Nanobody designs against the growth inhibitor MazF

Target, MazF from Euryarchaeota: MRRSRGDIWFVDLADARGHEQSGLRPAVVLAVSHGGMTIVVPLTTTPAAFSFPHTHGIERSSQNGLSSNSAALVFQIVALSQDRFVRKIGRCSVEDMEAIRVLLKDLLLLE

Starting nanobody, numbered sequentially along the chain: QVQLVESGGGLVQPGRSLRLSCAASGYTIEYGVSAWYRQAPGKQRELVASIFGDGGTRYADSVKGRFTISRDNGKNTVYLQMNSLKPEDTAVYYCNVAGGDYWGQGTQVTVSS

Predicted structure:
Amino acid sequence: MRRSRGDIWFVDLADARGHEQSGLRPAVVLAVSHGGMTIVVPLTTTPAAFSFPHTHGIERSSQNGLSSNSAALVFQIVALSQDRFVRKIGRCSVEDMEAIRVLLKDLLLLE
Amino acid sequence: QVQLVESGGGLVQPGRSLRLSCAASGYTIEYGVSAWYRQAPGKQRELVASIFGDGGTRYADSVKGRFTISRDNGKNTVYLQMNSLKPEDTAVYYCNVAGGDYWGQGTQVTVSS
């Protein structure tokens, strides 16, 4: 199972704590590292999430494979081992990837 | 508002079968992803089975061949058929739907002689 930047996969986040996203949910792949770790941003359909700082709304499409419009929770960026990746459902658009990148730069104080 | 009601748990002897149900209201399961997780005492919650919008299924290795996930779209319900139950299947079973956003409250399955 190959993961690439821009992929959307269902991932297994069973061990979440507090307000961390949990369960079998879609996530956007940002980076694949050597050694099988993959950095992702989880998605949610919870309505309140669309109003949080450092979230980006992604409209469902045939290309991204989402069944519902979703919020990318950029502030919950996380690295996952490859065994957490269950099924690829599509690819994020260039526009949505750029929006996520901009929010990451702001969140992490990158130039 | 989404509500999930799990049922079908109980105490059974090894080798027996149970069928778990997760009835949803406020969300239509037909087009989404549904999963069953379980958590045994002192262990991390683990993904047991999932069913995707296109009907595709995935299973943990520990249950493959014994458990079957399915759904009845007319009843808006996800099922887990658990055959050949073993003591290590003892856990609270949770349904997780709508792409992870909603969890049921859990149903206890105890496999003991």

All structures and binding outcomes here were computed by a model, and none was measured in an experiment.

Design 1. The change was D101N in the binder's CDR3, where the aspartate formed a salt bridge with target R25 and hydrogen-bonded to target T44 and T45. Relative to the starting baseline, predicted affinity was lowered. N101 hydrogen-bonded to target E20, S22 and R25, and binder G100 lost its backbone bond to target L24. The neutral amide probably could not replace the charge pairing with R25.

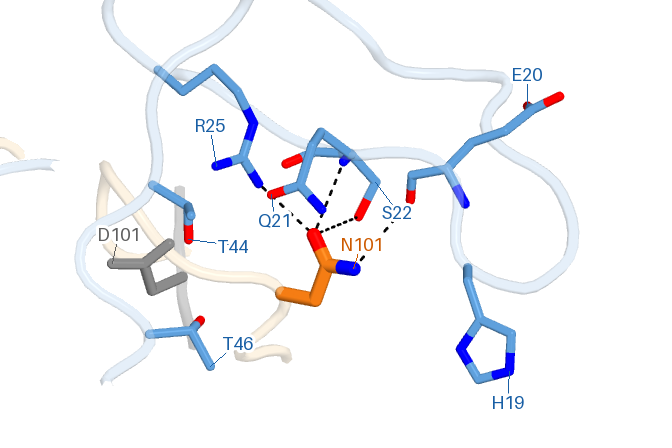
D101N near target E20, S22, R25 and T44, with the old side chain gray, the new one orange and target residues blue. Dashes in these pictures mark polar contacts in a single prediction; the text follows the consensus of the predictions, so the two can differ.

Design 2. G53T added a side chain in CDR2, where the glycine had no steady contact with the target. The change tended to improve predicted binding and entered the baseline. T53 brushed target S67, so it may have filled a little space at the edge of the interface or steadied the loop.

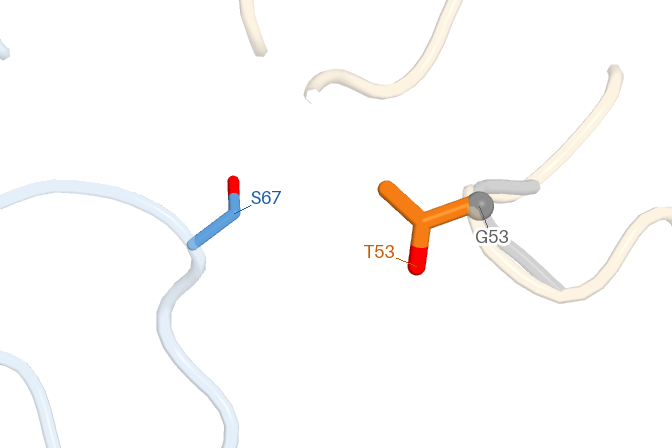
G53T beside target S67.

Design 3. V33N in CDR1 replaced a valine resting on target F10, and G56D in CDR2 replaced a glycine that grazed target R87. For predicted binding, the pair was about neutral, and it was not kept. N33 stayed on F10 and hydrogen-bonded to the target L24 backbone, while D56 formed a salt bridge with R87. These gains may have been offset as binder R58 came close to the like-charged R87 and binder F52 left target V86.

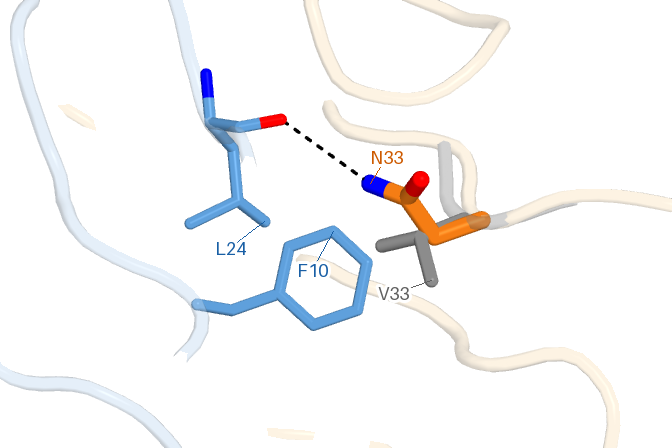
V33N beside target F10 and L24.

Design 4. S50D and R58V were both in CDR2. S50 lay lightly against target L24 and V86, while R58 leaned on V86 and hydrogen-bonded to its backbone. Compared with the baseline, the pair produced much looser predicted binding. D50 pressed against L24, and V58 kept the V86 contact without the hydrogen bond. Burying a carboxylate against a leucine was a likely cost, although neither change was tried alone.

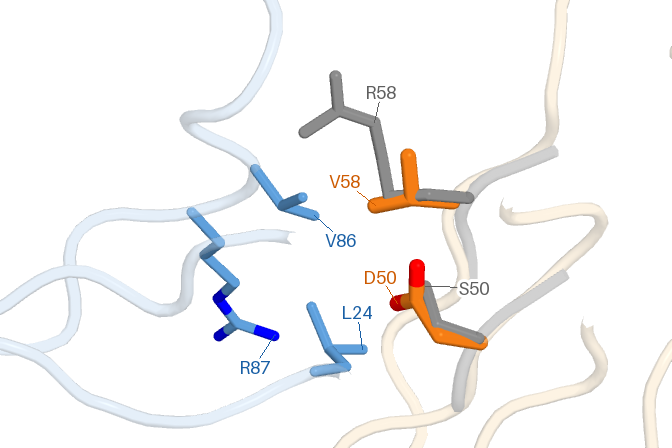
S50D and R58V with target L24, V86 and R87.

Design 5. F52N replaced a CDR2 ring lying across target F10, V86 and R87, and D101E lengthened the acid that held target R25, T44 and T45. When both were introduced, the predicted complex was far weaker. The model could not place this binder reliably, so its contacts were unknown. Lost hydrophobic surface, an overlong acid or both could have been responsible.

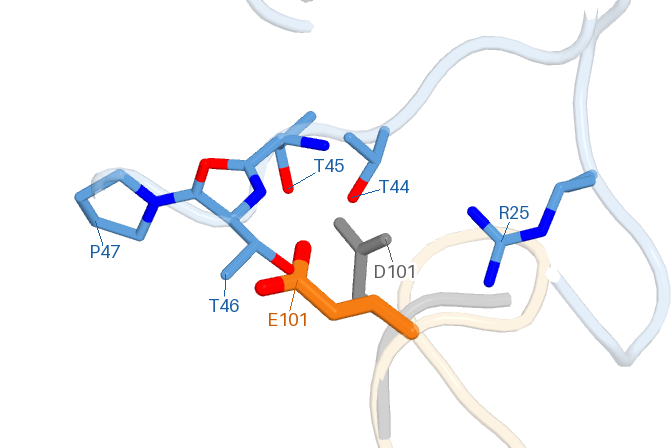
D101E laid onto the earlier design's pose, near target R25, T44, T45 and T46.

Design 6. D54S replaced the CDR2 aspartate that formed a salt bridge with target R87. With this change applied, predicted binding went down sharply, and no dependable pose emerged. Serine is shorter and uncharged, which suggested that the charge pair helped anchor CDR2.

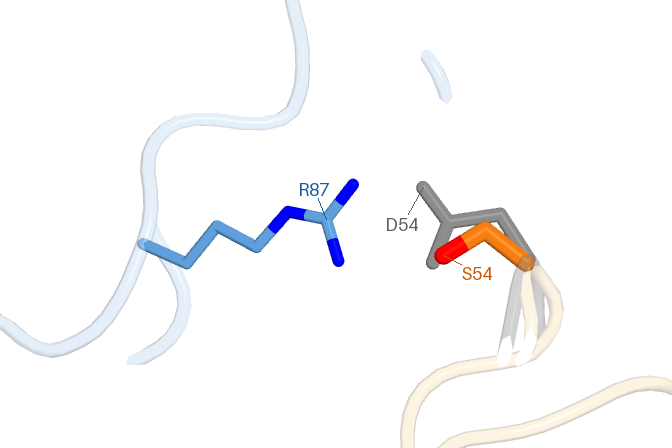
D54S laid onto the earlier design's pose, beside target R87.

Design 7. D54G removed the same binder side chain, the partner of target R87, altogether. Relative to the baseline, predicted affinity was greatly lowered, and the binder's placement was again uncertain. Serine and glycine fared alike, pointing to the missing carboxylate as the common cause.

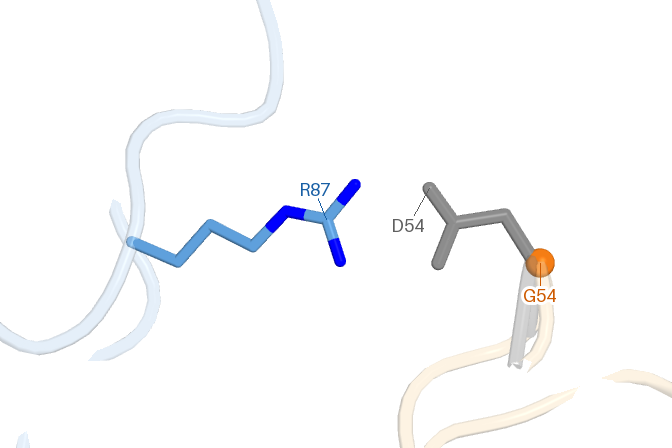
D54G laid onto the earlier design's pose, beside target R87.

Design 8. V33T made a binder residue on target F10 more polar, and F52W enlarged the ring that covered target F10, V86 and R87. Together they tended to worsen predicted binding severely. T33 still met F10, and W52 kept all three partners and added target L24, so the contacts did not explain the loss. The bulkier indole may have fitted poorly, but it was not tested separately.

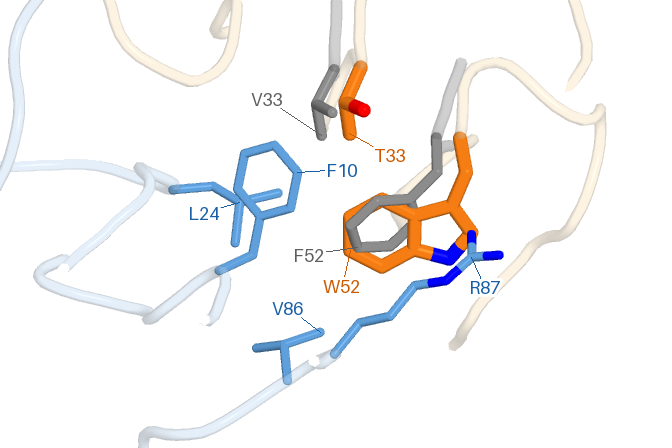
V33T and F52W among target F10, L24, V86 and R87.

Design 9. G100S and D101A altered adjacent CDR3 residues. The G100 backbone hydrogen-bonded to target L24 and R25, and D101 engaged target R25, T44 and T45. For predicted binding, the pair was strongly detrimental. S100 only skimmed the target, A101 made no lasting contact, and binder Y31, N96 and W103 lost hydrogen bonds. Binder G99 gained backbone bonds to L24 and T45, but these apparently could not make up for the dismantled polar network.

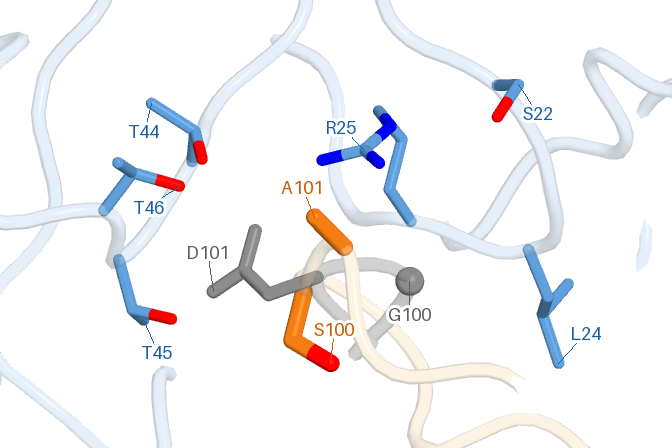
G100S and D101A near target S22, L24, R25, T44 and T45.

Design 10. This design combined Y31D and V33A in CDR1 with R58L in CDR2. The Y31 backbone hydrogen-bonded to target S67, V33 rested on target F10, and R58 lay against target V86 and bonded to its backbone. Compared with the baseline, the three produced tighter predicted binding, and all were carried forward. D31 and A33 preserved the old contacts, L58 sat on V86 without the hydrogen bond, and binder F52 traded V86 for target L24. Leucine may have suited the nonpolar V86 while removing a positive charge near target R87, but no single change could be credited.

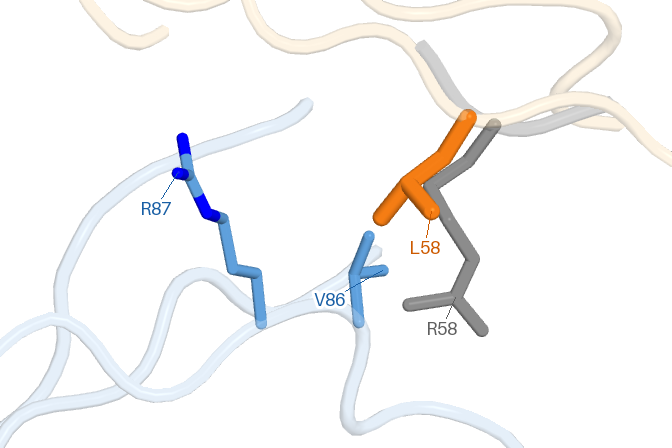
R58L beside target V86 and R87.

Design 11. A98G and G99S were made in CDR3, where A98 just reached target T45 and G99 lightly touched target F10, L24, R25 and P26. When they were introduced, the predicted complex was tighter, and both joined the baseline. G98 remained in slight contact with T45, while S99 settled against F10. The added packing, extra flexibility at 98 or both may have seated the loop better.

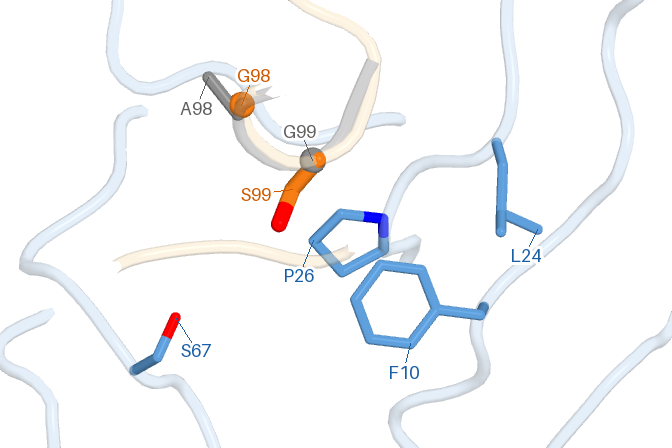
A98G and G99S near target F10, L24 and P26.

Design 12. G100F put a large ring on the CDR3 glycine whose backbone hydrogen-bonded to target L24 and R25. With it applied, predicted binding fell steeply. F100 lay against target T45, but both backbone bonds disappeared, and binder D101 lost its bonds to target T44 and the T45 backbone. The ring probably pushed the loop out of its close fit.

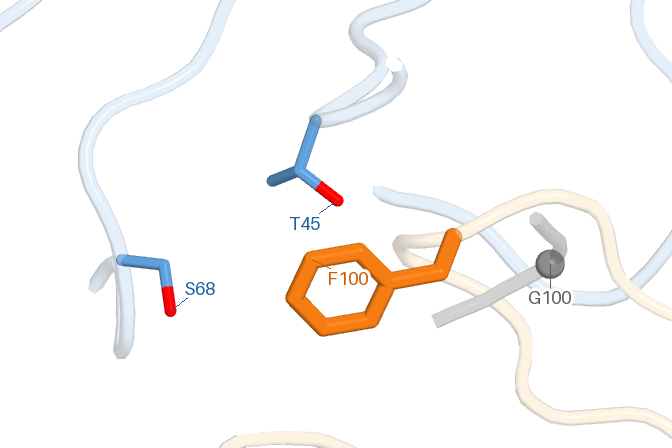
G100F near target T45 and S68, with the old binder laid onto the new pose.

Design 13. G32R and S34I changed CDR1 residues that grazed target S67 and L24, respectively, and G100Y replaced the glycine bonded to target L24 and R25. Relative to the baseline, predicted affinity was much lower. R32 hydrogen-bonded to target S68, and I34 had no steady contact. Y100 leaned on target T45 and kept the R25 bond but not the one to L24, while binder D101 shifted from T45 to target T46. The resemblance to G100F made bulk at 100 a likely contributor.

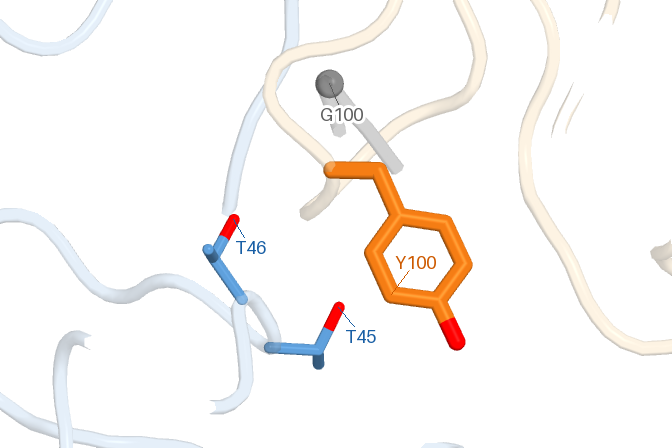
G100Y near target T45 and T46, with the old binder laid onto the new pose.

Design 14. S99G, G100T and D101N replaced three consecutive CDR3 residues. S99 rested on target F10, G100 bonded to target L24 and R25, and D101 held target R25, T44 and T45. The combination tended to worsen predicted binding greatly. All three new residues hydrogen-bonded to R25, and N101 again turned toward target E20 and S22. The F10 contact, the L24 bond and the salt bridge were gone, and any of these losses could have contributed.

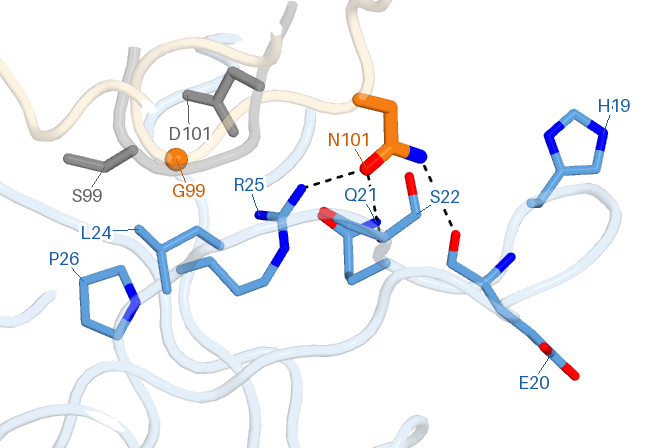
S99G and D101N near target E20, S22, L24 and R25.

Design 15. G100T was made alone, at the glycine whose backbone bonded to target L24 and R25. For predicted binding, it was highly detrimental. T100 retained only the R25 bond, binder S99 moved from target F10 to R25, and binder D101 let go of target T44. Every replacement tried at 100, small or large, had lost the L24 bond, suggesting that the loop needed glycine's size or backbone freedom there.

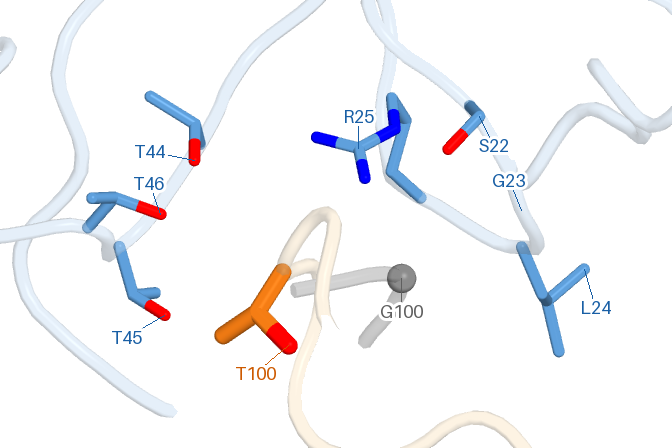
G100T near target L24, R25, T44 and T45.

Design 16. L58I swapped the CDR2 leucine on target V86 for its isomer. Compared with the baseline, it produced roughly equivalent predicted binding and was not kept. I58 touched both V86 and target R87, so this spot seemed to accept either hydrophobic shape.

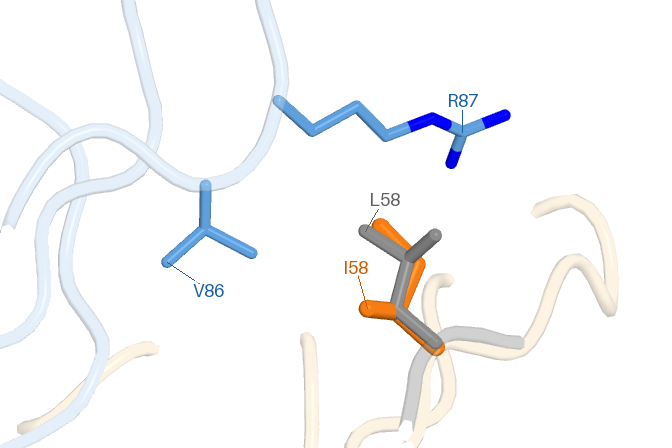
L58I beside target V86 and R87.

Design 17. S34N changed a CDR1 serine that brushed target L24, and F52I replaced the CDR2 ring against target F10, L24 and R87. When both were introduced, the predicted complex was weaker. Each new residue kept its predecessor's partners, and binder T53 gained contact with F10, so the contacts offered no clear explanation. Isoleucine may have covered the patch less well than a flat ring, though S34N could also have mattered.

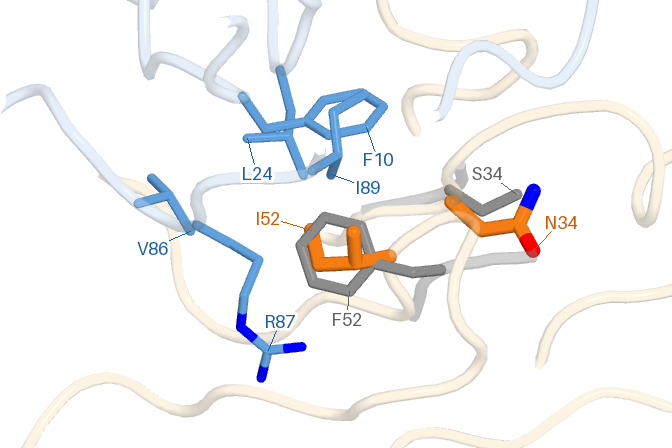
S34N and F52I near target F10, L24, V86 and R87.

The best binder overall was design 11, which carried Y31D, V33A, G53T, R58L, A98G and G99S. It had a confidently modelled interface and was predicted to bind far better than the starting nanobody.

Final sequence: QVQLVESGGGLVQPGRSLRLSCAASGYTIEDGASAWYRQAPGKQRELVASIFTDGGTLYADSVKGRFTISRDNGKNTVYLQMNSLKPEDTAVYYCNVGSGDYWGQGTQVTVSS

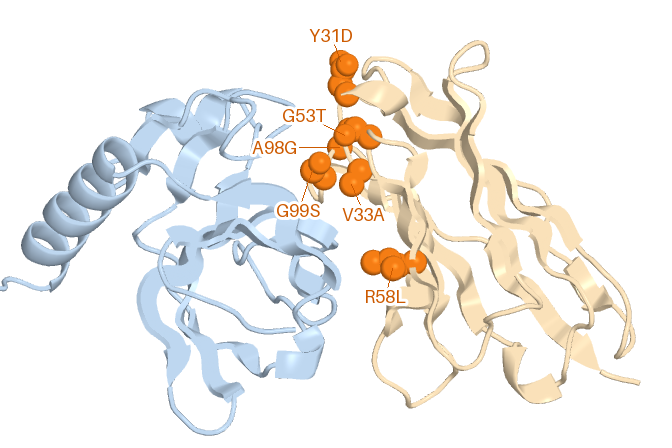
The whole final complex, with the target pale blue, the binder pale orange and the side chains that differ from the start as orange spheres.

The predictions favored a binder with an aspartate for each of two target arginines: D54 for R87, and D101 for R25 and the nearby T44 and T45. They also favored glycine at binder position 100, whose backbone bonded to target L24 and R25. These three positions had the clearest support, since changing any one alone reduced predicted binding.

On the target's hydrophobic patch of F10, L24 and V86, the predictions favored phenylalanine at binder position 52 and leucine or isoleucine at 58. Small binder residues, A33 and S99, sat against F10, although they arrived with other changes. Threonine at 53, next to target S67, was a predicted gain on its own. Binder A35, Y37, L47, N96 and W103 also contacted the target, around D12, A14 and S22 to L24, but were never varied.

The predictions argued against neutralizing either aspartate or adding a side chain at 100. With less certainty, because the changes came in pairs, they also disfavored replacing F52 or placing an acid at binder position 50 against target L24.